The binder, a nanobody, covered a largely helical surface of Csm2, a CRISPR system Cms protein from Epsilonproteobacteria. This surface mixed charged and hydrophobic side chains and took in some loop residues near the N-terminus. All structures and binding effects described here were computed and would need to be confirmed by experiment.

Target sequence: MIVLNLKEDKELLNETAKEWAEKIKRTKKTQVRNFYDKVLELEEKIKKEDFDDVLPFIKMLNSKVAYAVNRRVASREFQEMIESCIKQIDTKEKFNTFKLFFEAVIGFYKGE

Starting nanobody: EVQLVESGGGLVQAGGSLRLSCVASGIEKFTASGAWYRQPPGNERDWVATILDEETFYADSVKGRFTVSRDNAKNTLYLQMNSLEPEDTATYYCWDPRLLIWGQGTLVTVSS

Folding the sequences together gives this model.
């Protein structure tokens, strides 16, 4: 269970991220990096545009991960991670917390 | 070529202080965030601290003793470590999540 709130989950960037890094290990490193690149593109959009205008594109990560799973280049666990986070993102602050969590997951990632 | 180079490690007595530095080359500056991890001898790599813009985040084990900061003019990420304890003994790694690269690490040994 992912809670995008550092006050509610003080281990979000540590033990929670470690657990999810293990859970997503079947998604190849290149695909994890591709999705992180998409998060960086969204971050840049958020800096230039109103958050409400960018939110639909943040939600599109759900369809992109579903497509990656259907093509067997991402695992169901990775889809679960992405979808669980995206459904919580309704503010710029939640997006920033998601980015930090994703970064921590990559920092612990041990897949190939 | 992008590289992260850590420095400032060494042998220190318990209760002492060290300041670690991480310089990025091949890019003009660190991105909006940067992080420190550590790997104690014979253990897994653990998250230590992250800075996003001007906001800082710490693992409970180092909170109040360590301070992460960055100097954009020098393109350098810092970790000020105070009140060091033997359990802080580890190789410390710099992490730039935008570039998804690790530094080579700098060894910190804290003797009792």
């Amino acid at each position: 269970m992912i809670v995008l709130n550092l006050k509610e989950d003080k281990e979000l960037l540590n033990e929670t991220a470690k657990e999810w890094a293990e859970k997503i290990k079947r998604t190849k490193k290149t695909q994890v990096r591709n999705f992180y690149d998409k998060v960086l593109e969204l971050e840049e959009k958020i800096k230039k545009e109103d958050f409400d205008d960018v939110l639909p594109f943040i939600k599109m990560l759900n369809s992109k991960v579903a497509y990656a799973v259907n093509r067997r280049v991402a695992s169901r666990e990775f889809q679960e991670m992405i979808e669980s986070c995206i459904k919580q993102i309704d503010t710029k602050e939640k997006f920033n917390t998601f980015k930090l969590f994703f970064e921590a997951v990559i920092g612990f990632y041990k897949g190939e | 070529e992008v590289q992260l180079v850590e420095s400032g490690g060494g042998l220190v007595q318990a209760g002492g202080s060290l300041r670690l530095s991480c310089v990025a080359s091949g890019i003009e500056k660190f991105t909006a965030s940067g992080a420190w991890y550590r790997q104690p001898p014979g253990n897994e790599r653990d998250w230590v601290a992250t800075i996003l813009d001007e906001e800082t985040f710490y693992a409970d084990s180092v909170k109040g003793r360590f301070t992460v900061s960055r100097d954009n003019a020098k393109n350098t990420l810092y970790l000020q470590m105070n009140s060091l304890e033997p359990e802080d003994t580890a190789t410390y790694y710099c992490w730039d999540p935008r570039l998804l690269i690790w530094g080579q690490g700098t060894l910190v040994t804290v003797s009792s």

Residues are numbered sequentially along each chain, not by an antibody scheme. Each step mutated the parent sequence, meaning the best nanobody up to that point.

## Step 1: positions 52 and 100

With leucine 52 to tyrosine in CDR2 and leucine 100 to methionine in CDR3, the nanobody was predicted to bind more tightly. Tyr52 kept leucine's packing on target Asn96 and Leu100, reached Lys99, and added hydrogen bonds to Glu43 and Asn96. Met100 stayed against target Arg33 and Ile106 but traded Tyr36 for Lys29. Both mutations were kept, although their contributions could not be separated.

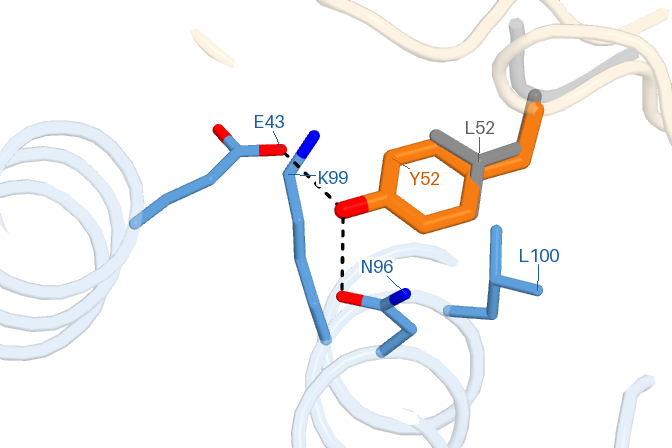
Leucine 52 to tyrosine beside target Glu43, Asn96, Lys99 and Leu100, with the old side chain gray, the new one orange and target residues blue. The close-ups each come from a single predicted structure, whose polar contacts are dashed; the text follows the consensus of the predictions, so the two can differ.

## Step 2: position 33

With serine 33 to threonine in CDR1, the target was engaged less well in the model. Threonine retained the hydrogen bond to target Glu103, packed against that residue and also bonded to Lys99. These added contacts did not explain the decline, and serine stayed.

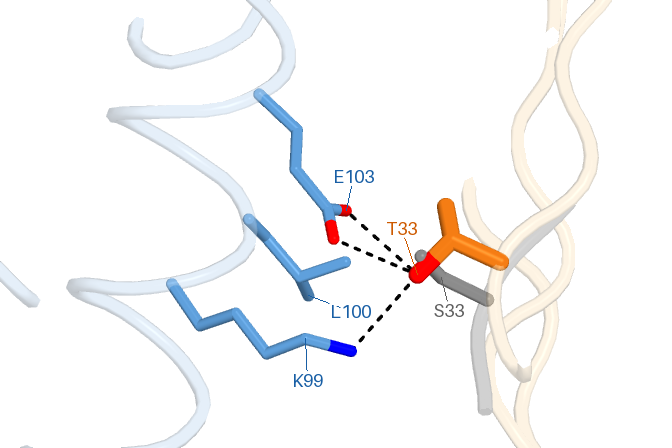
Serine 33 to threonine near target Lys99 and Glu103.

## Step 3: positions 57 and 99

Once phenylalanine 57 to tyrosine in CDR2 and leucine 99 to histidine in CDR3 were made, the predicted grip tightened. Tyr57 still packed on target Leu6 and Leu100 but left Leu13, while His99, like leucine, only grazed target Arg33. The mutated sites offered no clear explanation, though nanobody Trp95 gained a hydrogen bond to the target's Glu103 backbone. Both mutations entered the parent sequence.

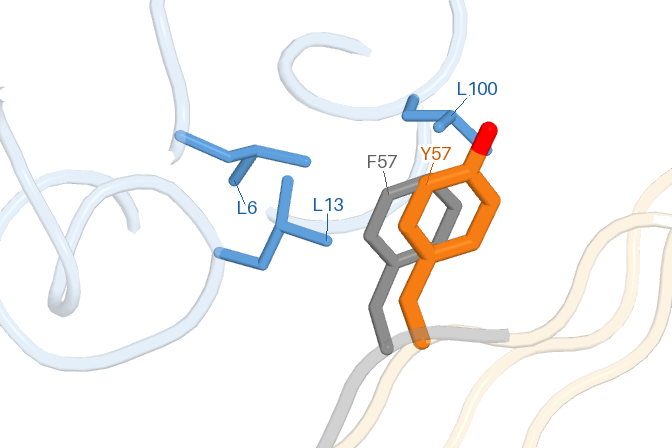
Phenylalanine 57 to tyrosine near target Leu6, Leu13 and Leu100.

## Step 4: positions 52 and 53

Taken together, tyrosine 52 to phenylalanine and aspartate 53 to histidine, both in CDR2, appeared to disfavor binding in the model. Lacking a hydroxyl, Phe52 lost the hydrogen bonds to target Glu43 and Asn96. His53 bonded to Glu43, whereas aspartate had only brushed target Lys47, but this apparently did not compensate. The pair was dropped.

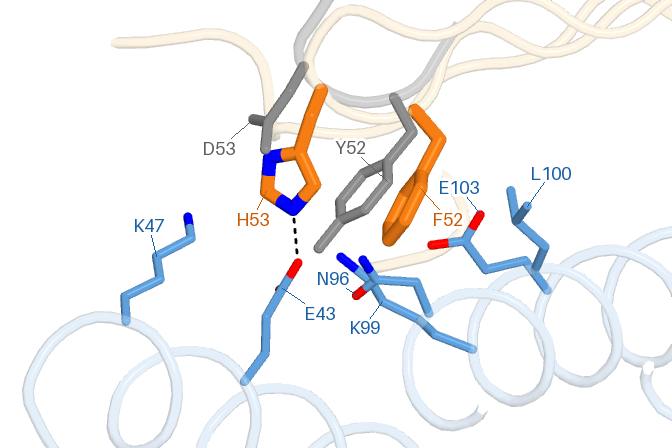
Tyrosine 52 to phenylalanine and aspartate 53 to histidine near target Glu43, Lys47 and Asn96.

## Step 5: positions 57 and 97

With tyrosine 57 to tryptophan and, in CDR3, proline 97 to isoleucine, the predicted interaction lost much of its strength. The variant could not be placed reliably on the target and was discarded. In the parent sequence, Tyr57 lay on target Leu6 and Leu100, and Pro97 on Tyr36 and Glu103. Either a bulkier ring or the loss of proline's rigidity could have been responsible.

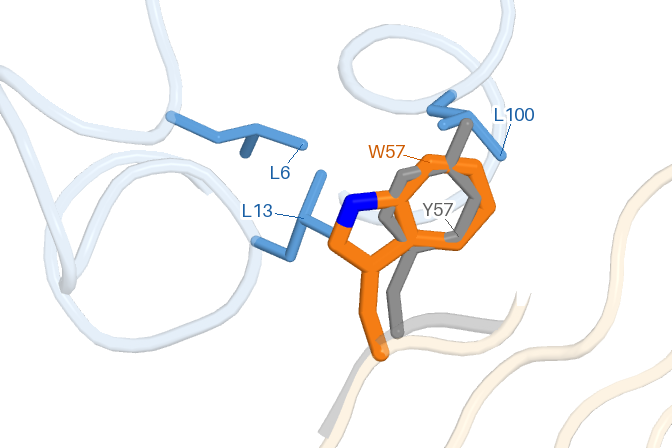
Tyrosine 57 to tryptophan near target Leu6, Leu13 and Leu100.

## Step 6: positions 52 and 57

The variant carrying tyrosine 52 to isoleucine and tyrosine 57 to arginine was predicted to bind far more loosely. No dependable binding mode emerged, so both tyrosines stayed. Isoleucine could not supply Tyr52's side-chain hydrogen bonds, and arginine's charge probably suited the target's leucines poorly.

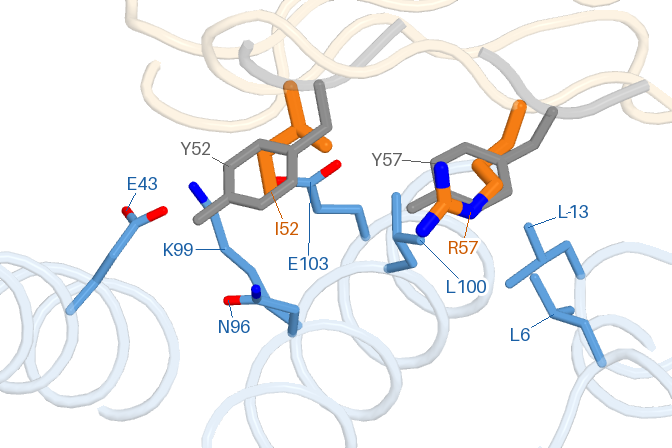
Tyrosine 52 to isoleucine and tyrosine 57 to arginine near target Leu6, Glu43, Asn96 and Leu100.

## Step 7: positions 33 and 98

With serine 33 to threonine and, in CDR3, arginine 98 to tyrosine, the modelled engagement was far better. Thr33 kept the hydrogen bonds that serine now made to target Lys99 and Glu103, and added packing on Glu103. Tyr98 preserved the packing on target Leu40 and gained a hydrogen bond from its backbone to Arg33. Removing a positive charge near that arginine may have helped, particularly as threonine alone had fared worse in step 2, but Tyr98 was not tested alone. Both were carried forward.

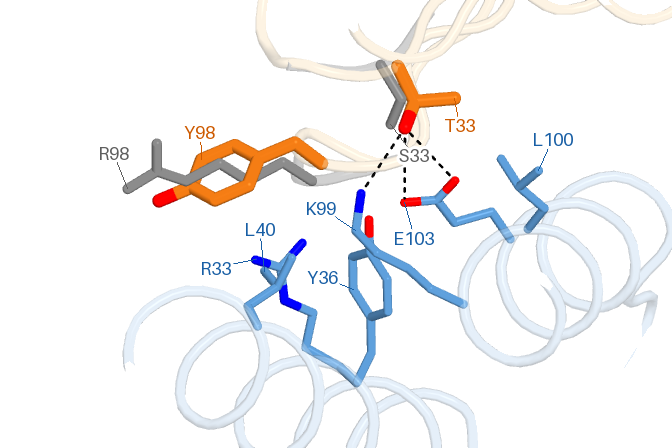
Serine 33 to threonine and arginine 98 to tyrosine near target Arg33, Leu40, Lys99 and Glu103.

## Step 8: positions 52 and 57

Once tyrosine 52 to tryptophan and tyrosine 57 to asparagine were made, the predicted grip was much looser. Trp52 still bonded to target Glu43 but no longer to Asn96, and the smaller Asn57 reached only Leu6. Neither packed on target Leu100, suggesting that covering this leucine mattered. The parent sequence was unchanged.

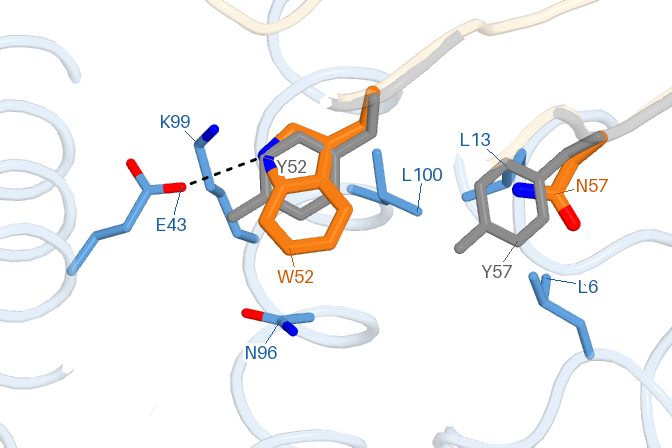
Tyrosine 52 to tryptophan and tyrosine 57 to asparagine near target Leu6, Glu43, Asn96 and Leu100.

## Step 9: position 98

Taken on its own, tyrosine 98 to leucine appeared roughly neutral for predicted binding. Leucine lost the packing on target Leu40 but kept the backbone hydrogen bond to Arg33, which implied that the aromatic ring was dispensable. Tyr98 was retained.

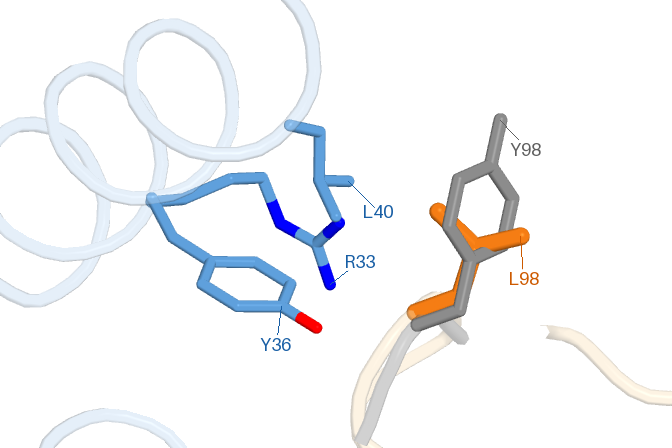
Tyrosine 98 to leucine near target Arg33, Tyr36 and Leu40.

## Step 10: position 32

With alanine 32 to asparagine in CDR1, the computed interaction gained strength. Alanine had made no stable contact, whereas asparagine, whose amide can both donate and accept hydrogen bonds, bridged target Glu43 and Lys99. This apparently outweighed the loss of the bond from nanobody Thr33 to Lys99, and Asn32 joined the parent sequence.

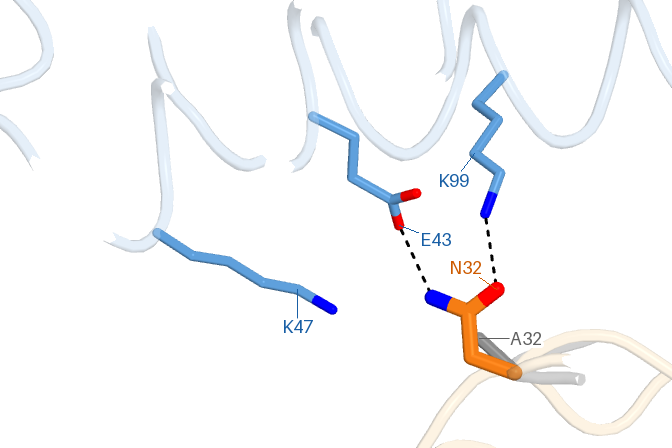
Alanine 32 to asparagine near target Glu43, Lys47 and Lys99.

## Step 11: positions 32 and 33

After asparagine 32 to histidine and threonine 33 to valine, the nanobody was expected to bind much more loosely. His32 held target Glu43 but not Lys99, and valine, similar to threonine in shape but without its hydroxyl, lost the bond to Glu103. Nanobody Tyr52 also stopped packing on Lys99. Neither mutation was kept.

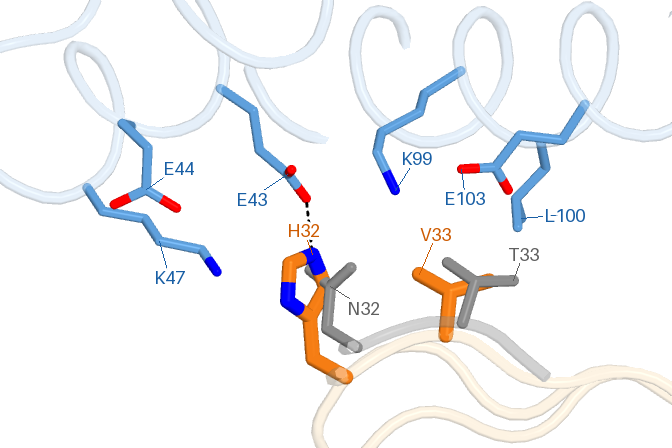
Asparagine 32 to histidine and threonine 33 to valine near target Glu43, Lys99 and Glu103.

## Step 12: position 52

With tyrosine 52 to phenylalanine alone, the target was predicted to be engaged less well. The ring still packed on target Asn96, Lys99 and Leu100, but contact with Glu43 and the hydrogen bond to Asn96 disappeared. This comparison isolated the hydroxyl as useful, and Tyr52 stayed.

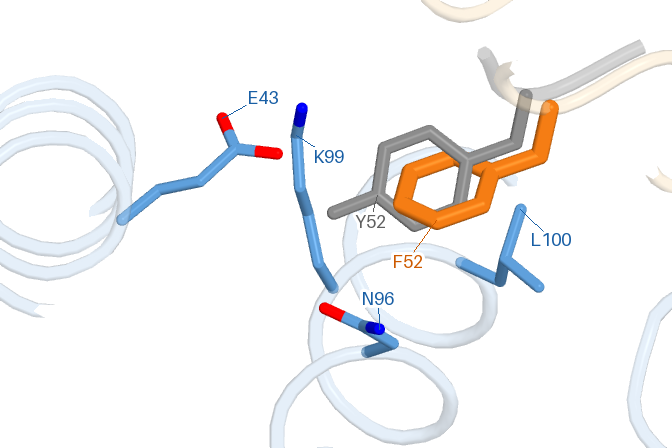
Tyrosine 52 to phenylalanine near target Glu43, Asn96, Lys99 and Leu100.

## Step 13: positions 52 and 97

Once tyrosine 52 to lysine and proline 97 to asparagine were made, the modelled grip weakened sharply. The variant had no well-defined position on the target and was set aside. Lysine might have paired with target Glu43, but it replaced a ring with a positive charge beside Lys99. Losing proline, which had rested on target Glu103, may also have loosened CDR3.

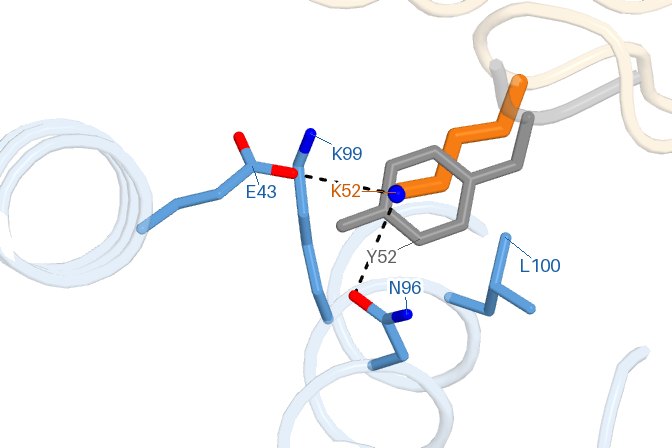
Tyrosine 52 to lysine near target Glu43, Asn96, Lys99 and Leu100.

## Step 14: positions 57 and 100

In combination, tyrosine 57 to glutamine and methionine 100 to tyrosine appeared strongly unfavorable for predicted binding. Gln57 kept target Leu6 but lost Leu100, as asparagine had. Tyr100 matched methionine's packing on target Arg33, Tyr36 and Ile106 and bonded to the Arg33 backbone, while nanobody Tyr98 lost its own bond to that residue. Either site could have contributed, and both mutations were dropped.

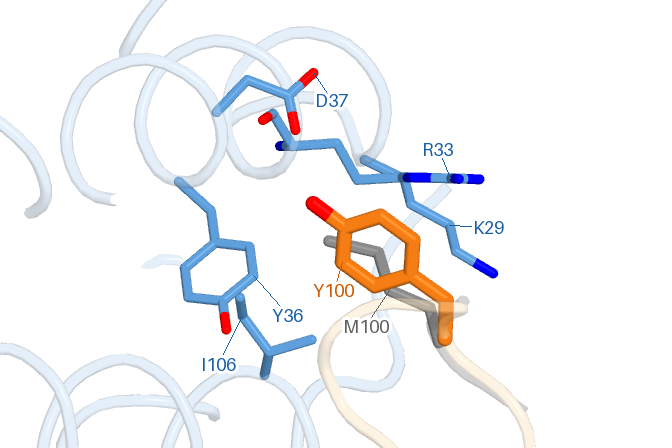
Methionine 100 to tyrosine near target Arg33, Tyr36 and Ile106.

## Step 15: position 33

With threonine 33 to asparagine, the computed interaction lost a great deal of strength. Asn33 both bonded to and packed on target Glu103, as threonine had, but neighboring nanobody Asn32 lost its bonds to Glu43 and Lys99. The larger side chain may have displaced its neighbor, and Thr33 was retained.

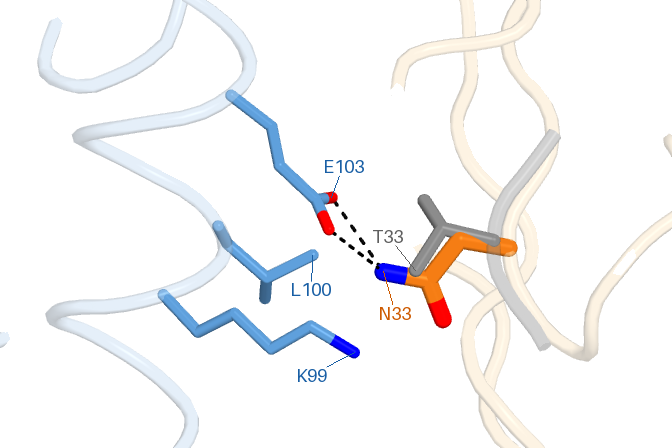
Threonine 33 to asparagine near target Lys99 and Glu103.

## Step 16: positions 52 and 95

With tyrosine 52 to lysine and, in CDR3, tryptophan 95 to lysine, the nanobody was predicted to bind far more loosely. No credible complex was obtained, and the variant was rejected. Trp95 had packed on target Ile106 and Gly107 and bonded to the Glu103 backbone, a role that a flexible, charged chain seemed unlikely to fill. Its own importance remained uncertain, because Lys52 had also accompanied the decline in step 13.

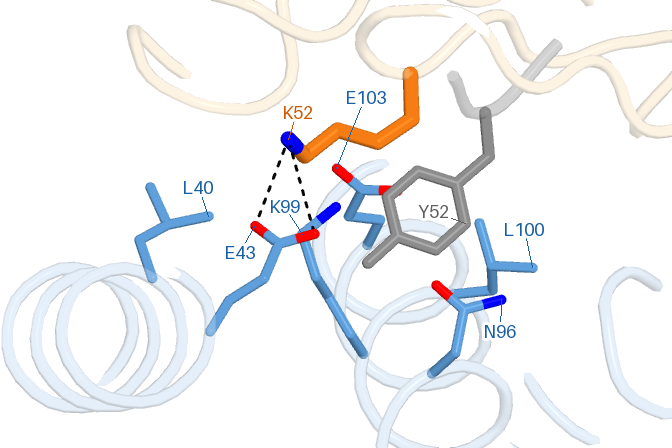
Tyrosine 52 to lysine near target Glu43, Asn96, Lys99 and Leu100.

## The final design and the target's preferences

The best design was the parent sequence established in step 10, which carried Asn32, Thr33, Tyr52, Tyr57, Tyr98, His99 and Met100. Its interface was modelled with confidence, and its predicted binding was far better than that of the starting nanobody.

Final nanobody: EVQLVESGGGLVQAGGSLRLSCVASGIEKFTNTGAWYRQPPGNERDWVATIYDEETYYADSVKGRFTVSRDNAKNTLYLQMNSLEPEDTATYYCWDPYHMIWGQGTLVTVSS

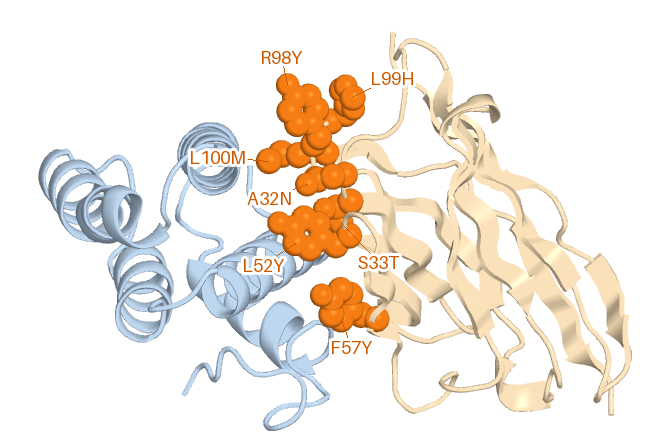
The final complex, with the target pale blue, the nanobody pale orange and side chains that differ from the start as orange spheres.

The predictions favored hydrogen-bonding side chains against target Glu43, Asn96, Lys99 and Glu103. These were supplied by nanobody Asn32, a compact hydroxyl-bearing residue at 33, and Tyr52, whose ring joined that of Tyr57 in covering target Leu100. In CDR3, they favored an uncharged residue at 98, with tyrosine and leucine about equal. Trp95, Pro97 and Met100 packed around target Arg33, Tyr36, Glu103, Ile106 and Gly107, though none was tested alone. The unmutated framework added packing from Tyr37 and Trp47 on target Phe108, Leu13 and Asn14, and salt bridges from Glu44, Asp46 and Asp60 to target Lys18 or Lys10.

The clearest changes to avoid, according to the predictions, were removing the hydroxyl at nanobody position 52 and placing asparagine at 33. Variants that put charged or amide side chains in place of the ring at 52 or 57, or that replaced Trp95 or Pro97, also fared much worse, although always with a second mutation present.